A phenylalanine on a helix of the target, RNA polymerase subunit sigma-24 from Actinomycetes, lies among the aromatic side chains of a 66-residue, three-helix minibinder in the starting complex. All structures and binding outcomes described here come from a predictive model, and none has been measured.

Target sequence: MGSGIEHEERFRRIYAANFEPLLAYAMRRVEQPEDAADVVADTFLVAWRRSRDLPPEAEVRLWLYGVARRVLANHHRAGARRDRLGDRLRQRIRFAVAVDPGSQVPERLTVQAALARLGKLDREVLMLTFWEGLEPREAAAVLRVSPAVVRSRLSRARARFRDLVGDDLGPPGHVLDVMPAGTWEEGR

Starting binder: SRKRRRLLRLAREEFRPNAERFIESGEATEAQRERYRAYIEELDRGMRILQRTGDREPLIDALARI

Predicted complex (target, then binder):
């Protein structure tokens, strides 16, 4: 009975329990589904390489979000670390995402446009607490800030988000009410 | 109007389903479920008011309580 078998079985449980939450996390933070697949694959590759040093199971999901956040930050850097396990996992996840496309892309762009107008930390605090459902202390652990910072940022981000959602981002005036549907640019 | 349709779609297709998925997950505590249920009630109320009267403010306020 080798410890390698127990580590492999533990990793499989962690993968199964956290794949969907982690994919949803990545999908909300990238423009292309294949980029989300890559983030998820790279995150689990880190977890596999550290399978002997993983945190307790109650903390693993928060740790995985922290890893994914770092992977996202390095996304454009294209750190050329490629191996066959990573390539196969990326391919598998990309295929799974392509087979079930389901969602309506235009509405996601509208939410992302409003969120993009927030500062990065404010946006992350909103996303982690509402879409990932994290309590302030949990979001603080992912972001490596204090819970007080998260609570303060959350309050401010909500007020700003209300203004952005309520404001159609157009110039004031009734002229737009008679024009055809479509995008228009602010005159600033 | 386009603004009314956009707000209704945002609430129905993005914010409400996300709250529902979280409530149904095995990860939520009962306190968290209660908060998300209250959020859904405020969204539904805001949508009803918007559809009946055209008043967008209750729905905007509800959306901002994320």
């Amino acid at each position: 009975m080798g410890s390698g078998i127990e580590h492999e079985e533990r990793f499989r449980r962690i993968y199964a329990a956290n794949f969907e939450p982690l994919l949803a996390y990545a999908m909300r933070r990238v423009e292309q589904p294949e980029d989300a697949a890559d983030v998820v694959a790279d995150t689990f590759l880190v977890a596999w390489r550290r399978s002997r040093d993983l945190p307790p199971e109650a903390e693993v999901r928060l740790w995985l979000y922290g890893v994914a956040r770092r992977v996202l930050a390095n996304h454009h850097r294209a750190g050329a670390r490629r191996d066959r396990l990573g390539d196969r996992l990326r391919q598998r996840i990309r295929f799974a995402v392509a087979v079930d496309p389901g969602s309506q892309v235009p509405e996601r762009l509208t939410v992302q446009a409003a969120l993009a107008r927030l500062g990065k930390l404010d946006r992350e605090v909103l996303m982690l607490t509402f879409w990932e459902g994290l309590e302030p202390r949990e979001a603080a652990a992912v972001l490596r800030v204090s819970p007080a910072v998260v609570r303060s940022r959350l309050s401010r981000a909500r007020a700003r988000f209300r203004d952005l959602v309520g404001d159609d981002l157009g110039p004031p005036g009734h002229v737009l009410d008679v024009m055809p549907a479509g995008t228009w640019e602010e005159g600033r | 109007s386009r603004k009314r349709r956009r707000l209704l779609r945002l609430a129905r297709e993005e914010f409400r389903p996300n709250a529902e998925r979280f409530i149904e997950s095995g990860e939520a505590t009962e306190a968290q479920r209660e908060r998300y249920r209250a959020y859904i009630e405020e969204l539904d109320r805001g949508m009803r008011i918007l559809q009946r009267t055209g008043d967008r403010e209750p729905l905007i306020d509800a959306l901002a309580r994320i």

That phenylalanine, F130, touches binder residues F15, N18, Y36, Y39 and I66. Nearby, binder helix 3 rests on target R162, which pairs with the binder's E57 and D61. All substitutions below are in the binder.

Round 1 combines F22M in helix 1 with Q32R in helix 2. F22 lies against target G133, while Q32 hydrogen-bonds to the G133 backbone and target E135. The variant far outperforms the start in silico and is carried forward. Both new side chains only graze the target around E132 and G133, but binder R35 gains a hydrogen bond to the target's T129 backbone. The benefit may be indirect, and neither substitution can be credited alone.

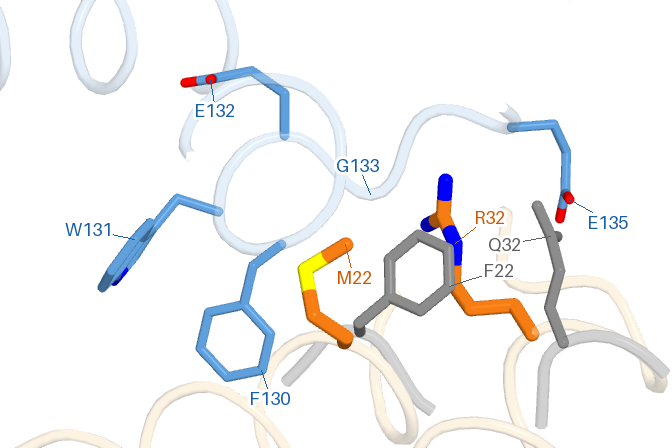
F22M and Q32R beside target F130 to G133 and E135, with old side chains gray, new ones orange and target residues blue. In every panel, a dashed line is a polar contact in that particular model; a bond that most other predictions lack is treated as absent in the text.

Round 2 makes Y36A in helix 2, where the tyrosine leans on target F130 and hydrogen-bonds to the T129 and F130 backbone. In silico, it underperforms the best design so far by a wide margin. Alanine keeps no lasting contact, probably because it is too short to cover F130.

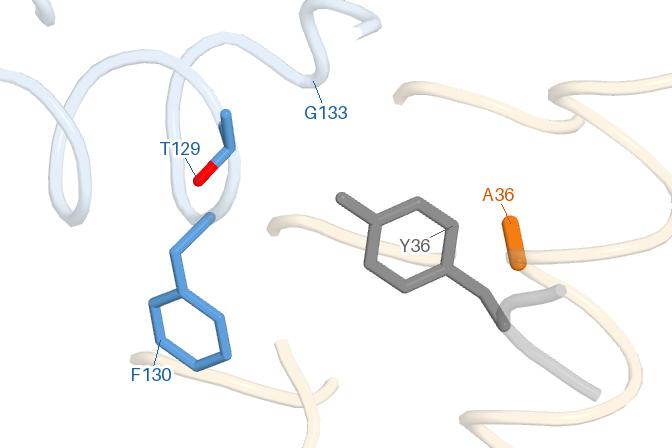
Y36A with target T129, F130 and G133.

Round 3 tests M22L, replacing a methionine that brushes target F130 through G133. This variant underperforms in silico. Leucine settles against G133, while binder E14 loses a hydrogen bond to target W131. A branched side chain may fit here less easily than flexible methionine.

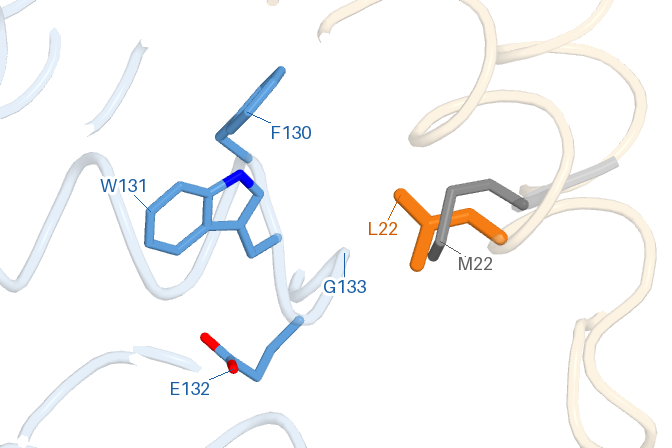
M22L with target F130, W131, E132 and G133.

Round 4 joins Y39Q in helix 2 with I60F and R65Y in helix 3. On the target, Y39 contacts F130, I60 sits against R162 and G166, and R65 skims R158. Together the substitutions underperform heavily in silico, and no reliable binding arrangement emerges. Losing a ring at F130 and crowding G166 are both plausible causes.

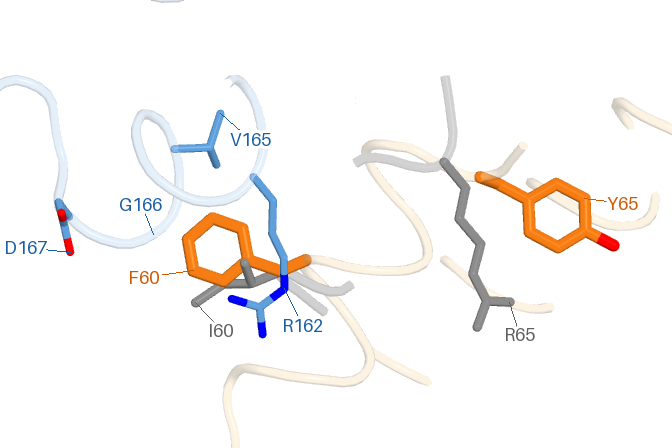
I60F and R65Y, laid onto the earlier design's pose, near target R162, V165, G166 and D167.

Round 5 places K3N and R6L early in helix 1, where K3 grazes target D168 and R6 forms a salt bridge with it. The pair underperforms in silico. N3 meets target G170, and L6 only brushes L169 and G170, suggesting that these loop contacts do not make up for the lost charge pair.

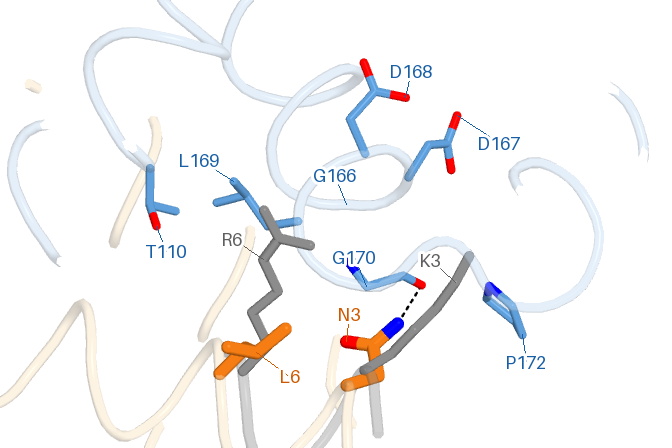
K3N and R6L near target D168, L169 and G170.

Round 6 pairs R21L with I60D. R21, in helix 1, lies near the like-charged target R28, and I60 rests on target R162 and G166. The result greatly underperforms in silico, and the binder cannot be placed with confidence. Aspartate may be costly at a nonpolar contact, although its effect is not isolated.

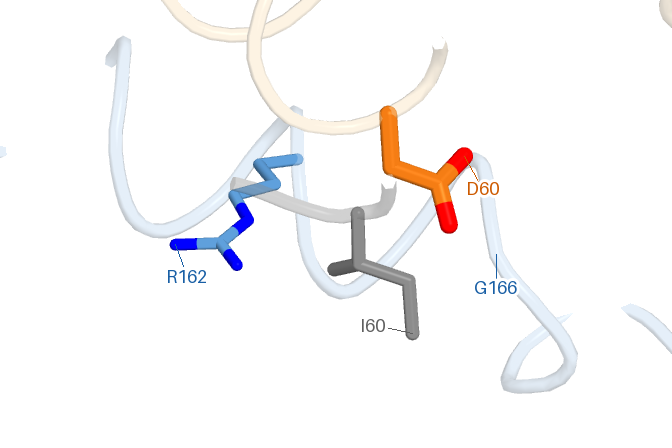
I60D with target R162 and G166.

Round 7 introduces R6T and R21V, replacing the arginine paired with target D168 and the one near target R28. In silico, this design underperforms. Neither new residue holds a contact, and binder N18 no longer rests on target F130. Any relief of repulsion at position 21 apparently fails to offset the losses.

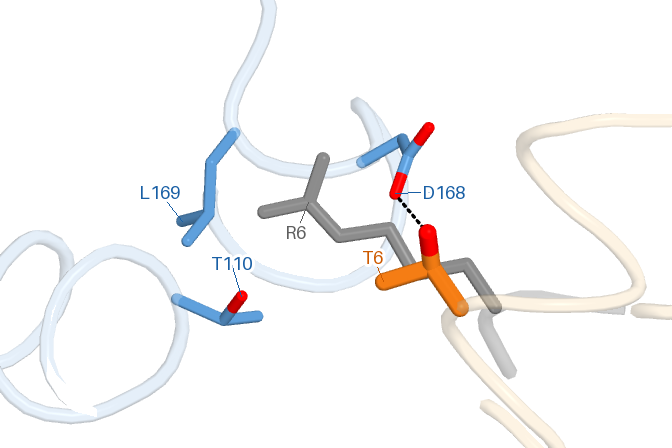
R6T with target T110, D168 and L169.

Round 8 brings together R6M, R9H and I60L. The helix 1 arginines form salt bridges with target D168 and E107, respectively, and I60 contacts target R162 and G166. The combination underperforms in silico, leaving the round 1 design in place. M6 meets target L169, H9 disengages, and L60 keeps the isoleucine's partners while adding target V165. The missing salt bridges are the likeliest cost.

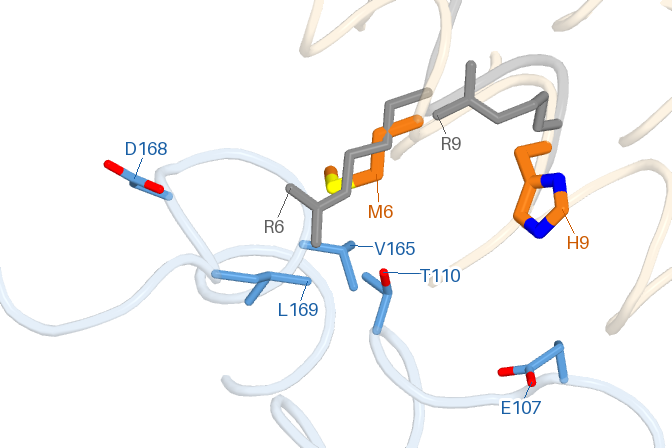
R6M and R9H near target E107, D168 and L169.

Round 9 makes L63I in helix 3, where leucine only just reaches target F161 and V165. The variant outperforms the best design so far in silico and replaces it. Isoleucine sits firmly against V165, so branching closer to the backbone seems to suit this nonpolar patch.

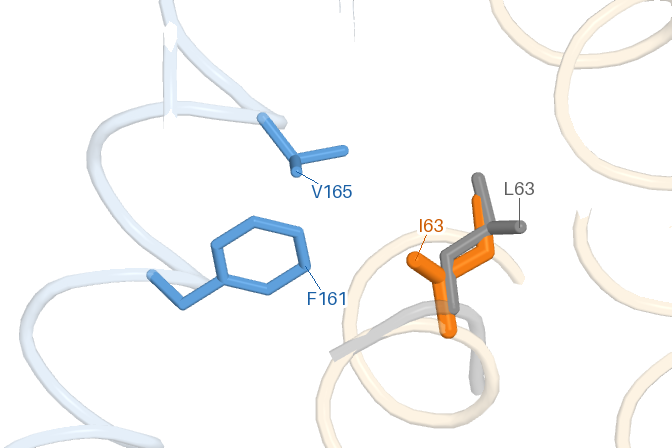
L63I with target F161 and V165.

Round 10 tests Y39K, exchanging a ring that lies against target F130. It underperforms by a large margin in silico. Lysine still touches F130 but brings positive charge near target R158, and binder R35 loses its hydrogen bond to target T129. Repulsion and lost aromatic surface probably both contribute.

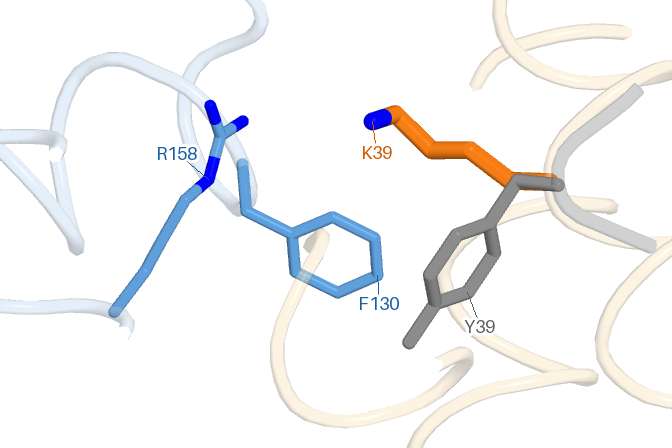
Y39K with target F130 and R158.

Round 11 combines F15L and N18P in helix 1 with Y36F. On the target, F15 contacts V111, F130, W131 and F161, N18 touches F130 and W131, and Y36 covers F130 while bonding to the T129 and F130 backbone. In silico, the trio outperforms the round 9 design and is kept. L15, P18 and F36 all contact F130, with P18 also meeting W131 and F36 reaching target G133. Binder L10 gains target V111 and V165, and binder E14 bonds to the V111 backbone. Helix 1 may seat better, though no single substitution earns the credit. Set against Y36A, the result suggests that the ring at position 36 matters more than its hydroxyl.

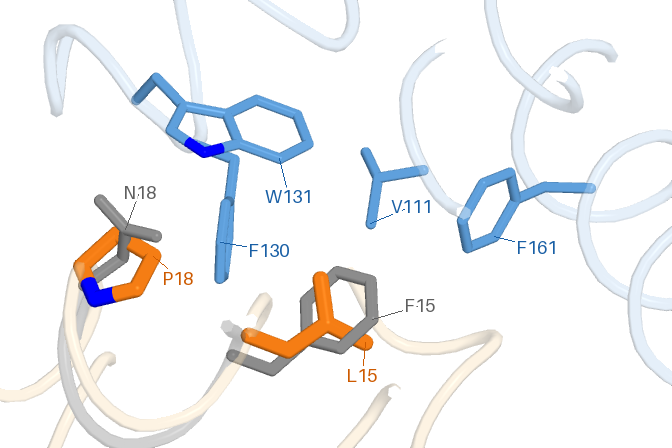
F15L and N18P with target V111, F130, W131 and F161.

Round 12 makes R6K, where arginine pairs with target D168 and leans on L169. The variant performs about level with the best design so far in silico and is not adopted. Lysine only grazes D168, but retaining the positive charge may be enough.

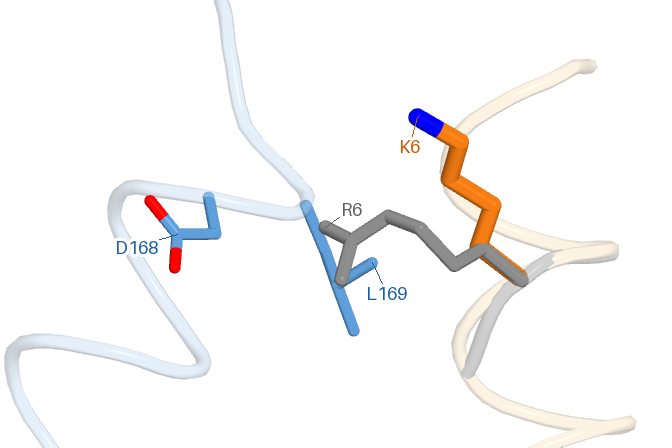
R6K near target D168 and L169, with the old binder laid onto the new pose.

Round 13 introduces R6H, L15R and F36Y. R6 engages target D168 and L169, L15 touches target F130, and F36 spans F130 and G133. This set severely underperforms in silico and yields no dependable complex. Because tyrosine at position 36 is tolerated in earlier designs, a charge at the nonpolar position 15 is the more likely cause.

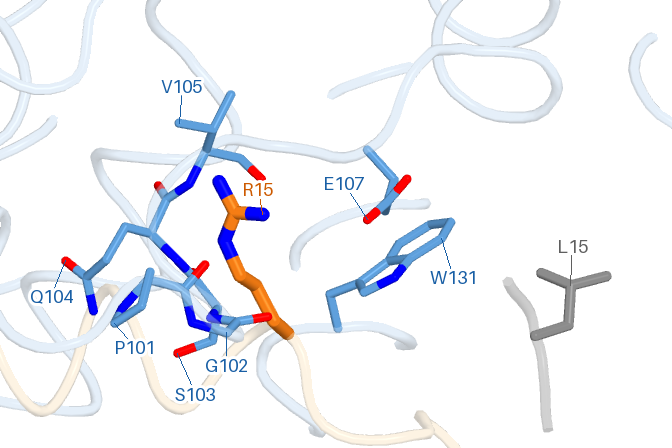
L15R, laid onto the earlier design's pose, near target P101 to V105, E107 and W131.

Round 14 changes helix 2 with R32L and R35H. R32 rests on target G133, while R35 bonds to the target backbone at T129 and G133 and pairs with E135. In silico, the variant falls far short, underperforming the round 11 design, and its placement is uncertain. Histidine, shorter and mostly neutral, probably cannot maintain that polar network, though R32L may contribute.

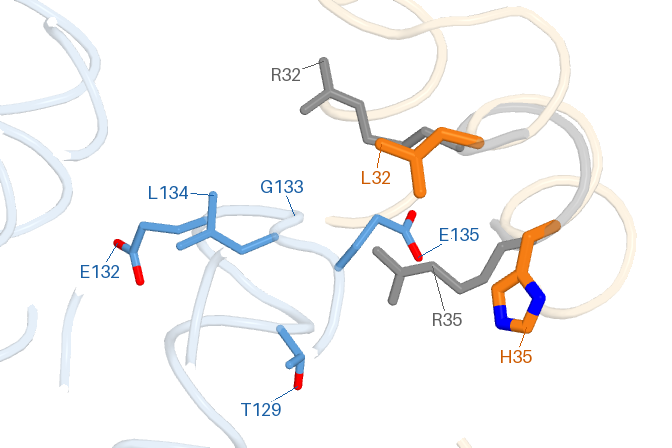
R32L and R35H, laid onto the earlier design's pose, near target T129, G133 and E135.

Round 15 applies R6Y, E14Q and A19Y to helix 1. R6 contacts target D168 and L169, E14 touches and hydrogen-bonds to target V111, and A19 lies against target F130. The design greatly underperforms in silico. With no trustworthy arrangement, contacts cannot explain the loss, but crowding at position 19 is one possibility.

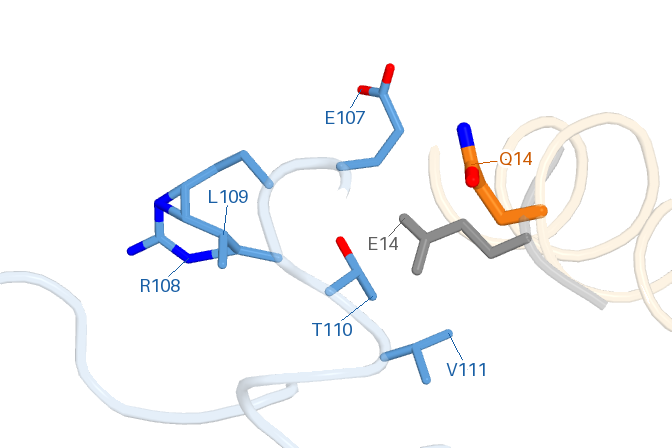
E14Q, laid onto the earlier design's pose, near target E107 to V111.

Round 16 tests L15K alone, replacing a leucine that contacts target F130. It underperforms sharply in silico, and no convincing complex forms. As L15R also suggests, a positive side chain appears ill suited to this aromatic surface.

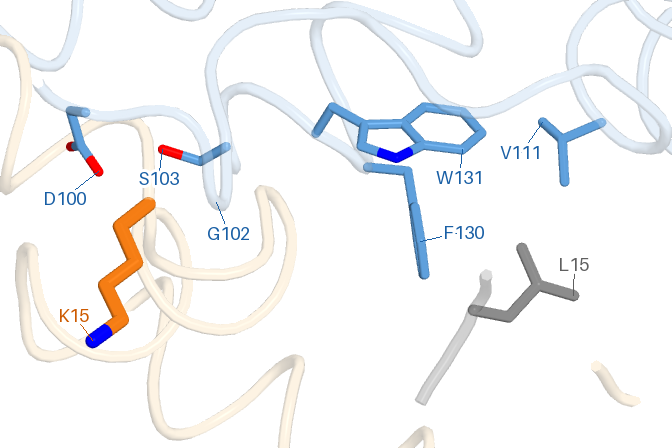
L15K, laid onto the earlier design's pose, near target V111, F130 and W131.

The overall best is the round 11 design, which carries F15L, N18P, F22M, Q32R, Y36F and L63I. It far outperforms the start in silico, and its interface is predicted with confidence.

Final binder: SRKRRRLLRLAREELRPPAERMIESGEATEARRERFRAYIEELDRGMRILQRTGDREPLIDAIARI

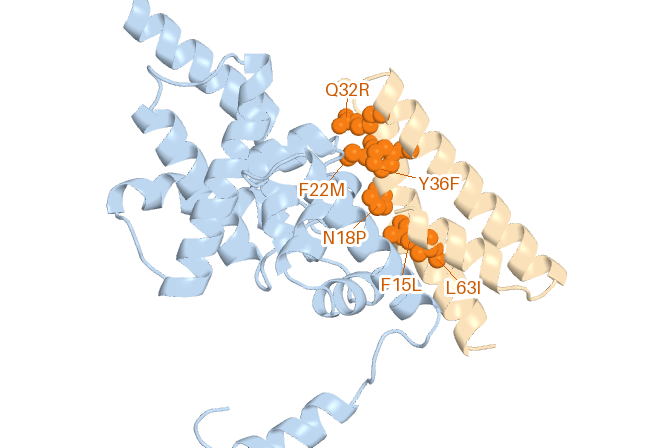
The whole final complex, with the target pale blue, the binder pale orange and side chains that differ from the start as orange spheres.

The predictions favor a nonpolar enclosure for target F130 and W131, with binder rings at positions 36 and 39 supported by L15, P18, A19 and I66. Aliphatic side chains at binder positions 10, 60 and 63 extend the interface over target V111 and the helix bearing F161, V165 and G166, and methionine is preferred to leucine at position 22. Around this core they favor complementary charges: binder R35 for target E135 and the nearby backbone, arginine or lysine at position 6 for target D168, and acids at 57 and 61, never varied here, for target R162. They argue against positive charge at binder positions 15 and 39 and against removing the ring at 36. Less directly, since these changes came in combinations, they disfavor aspartate or phenylalanine at 60, neutral residues at 6, and replacing both arginines at 32 and 35.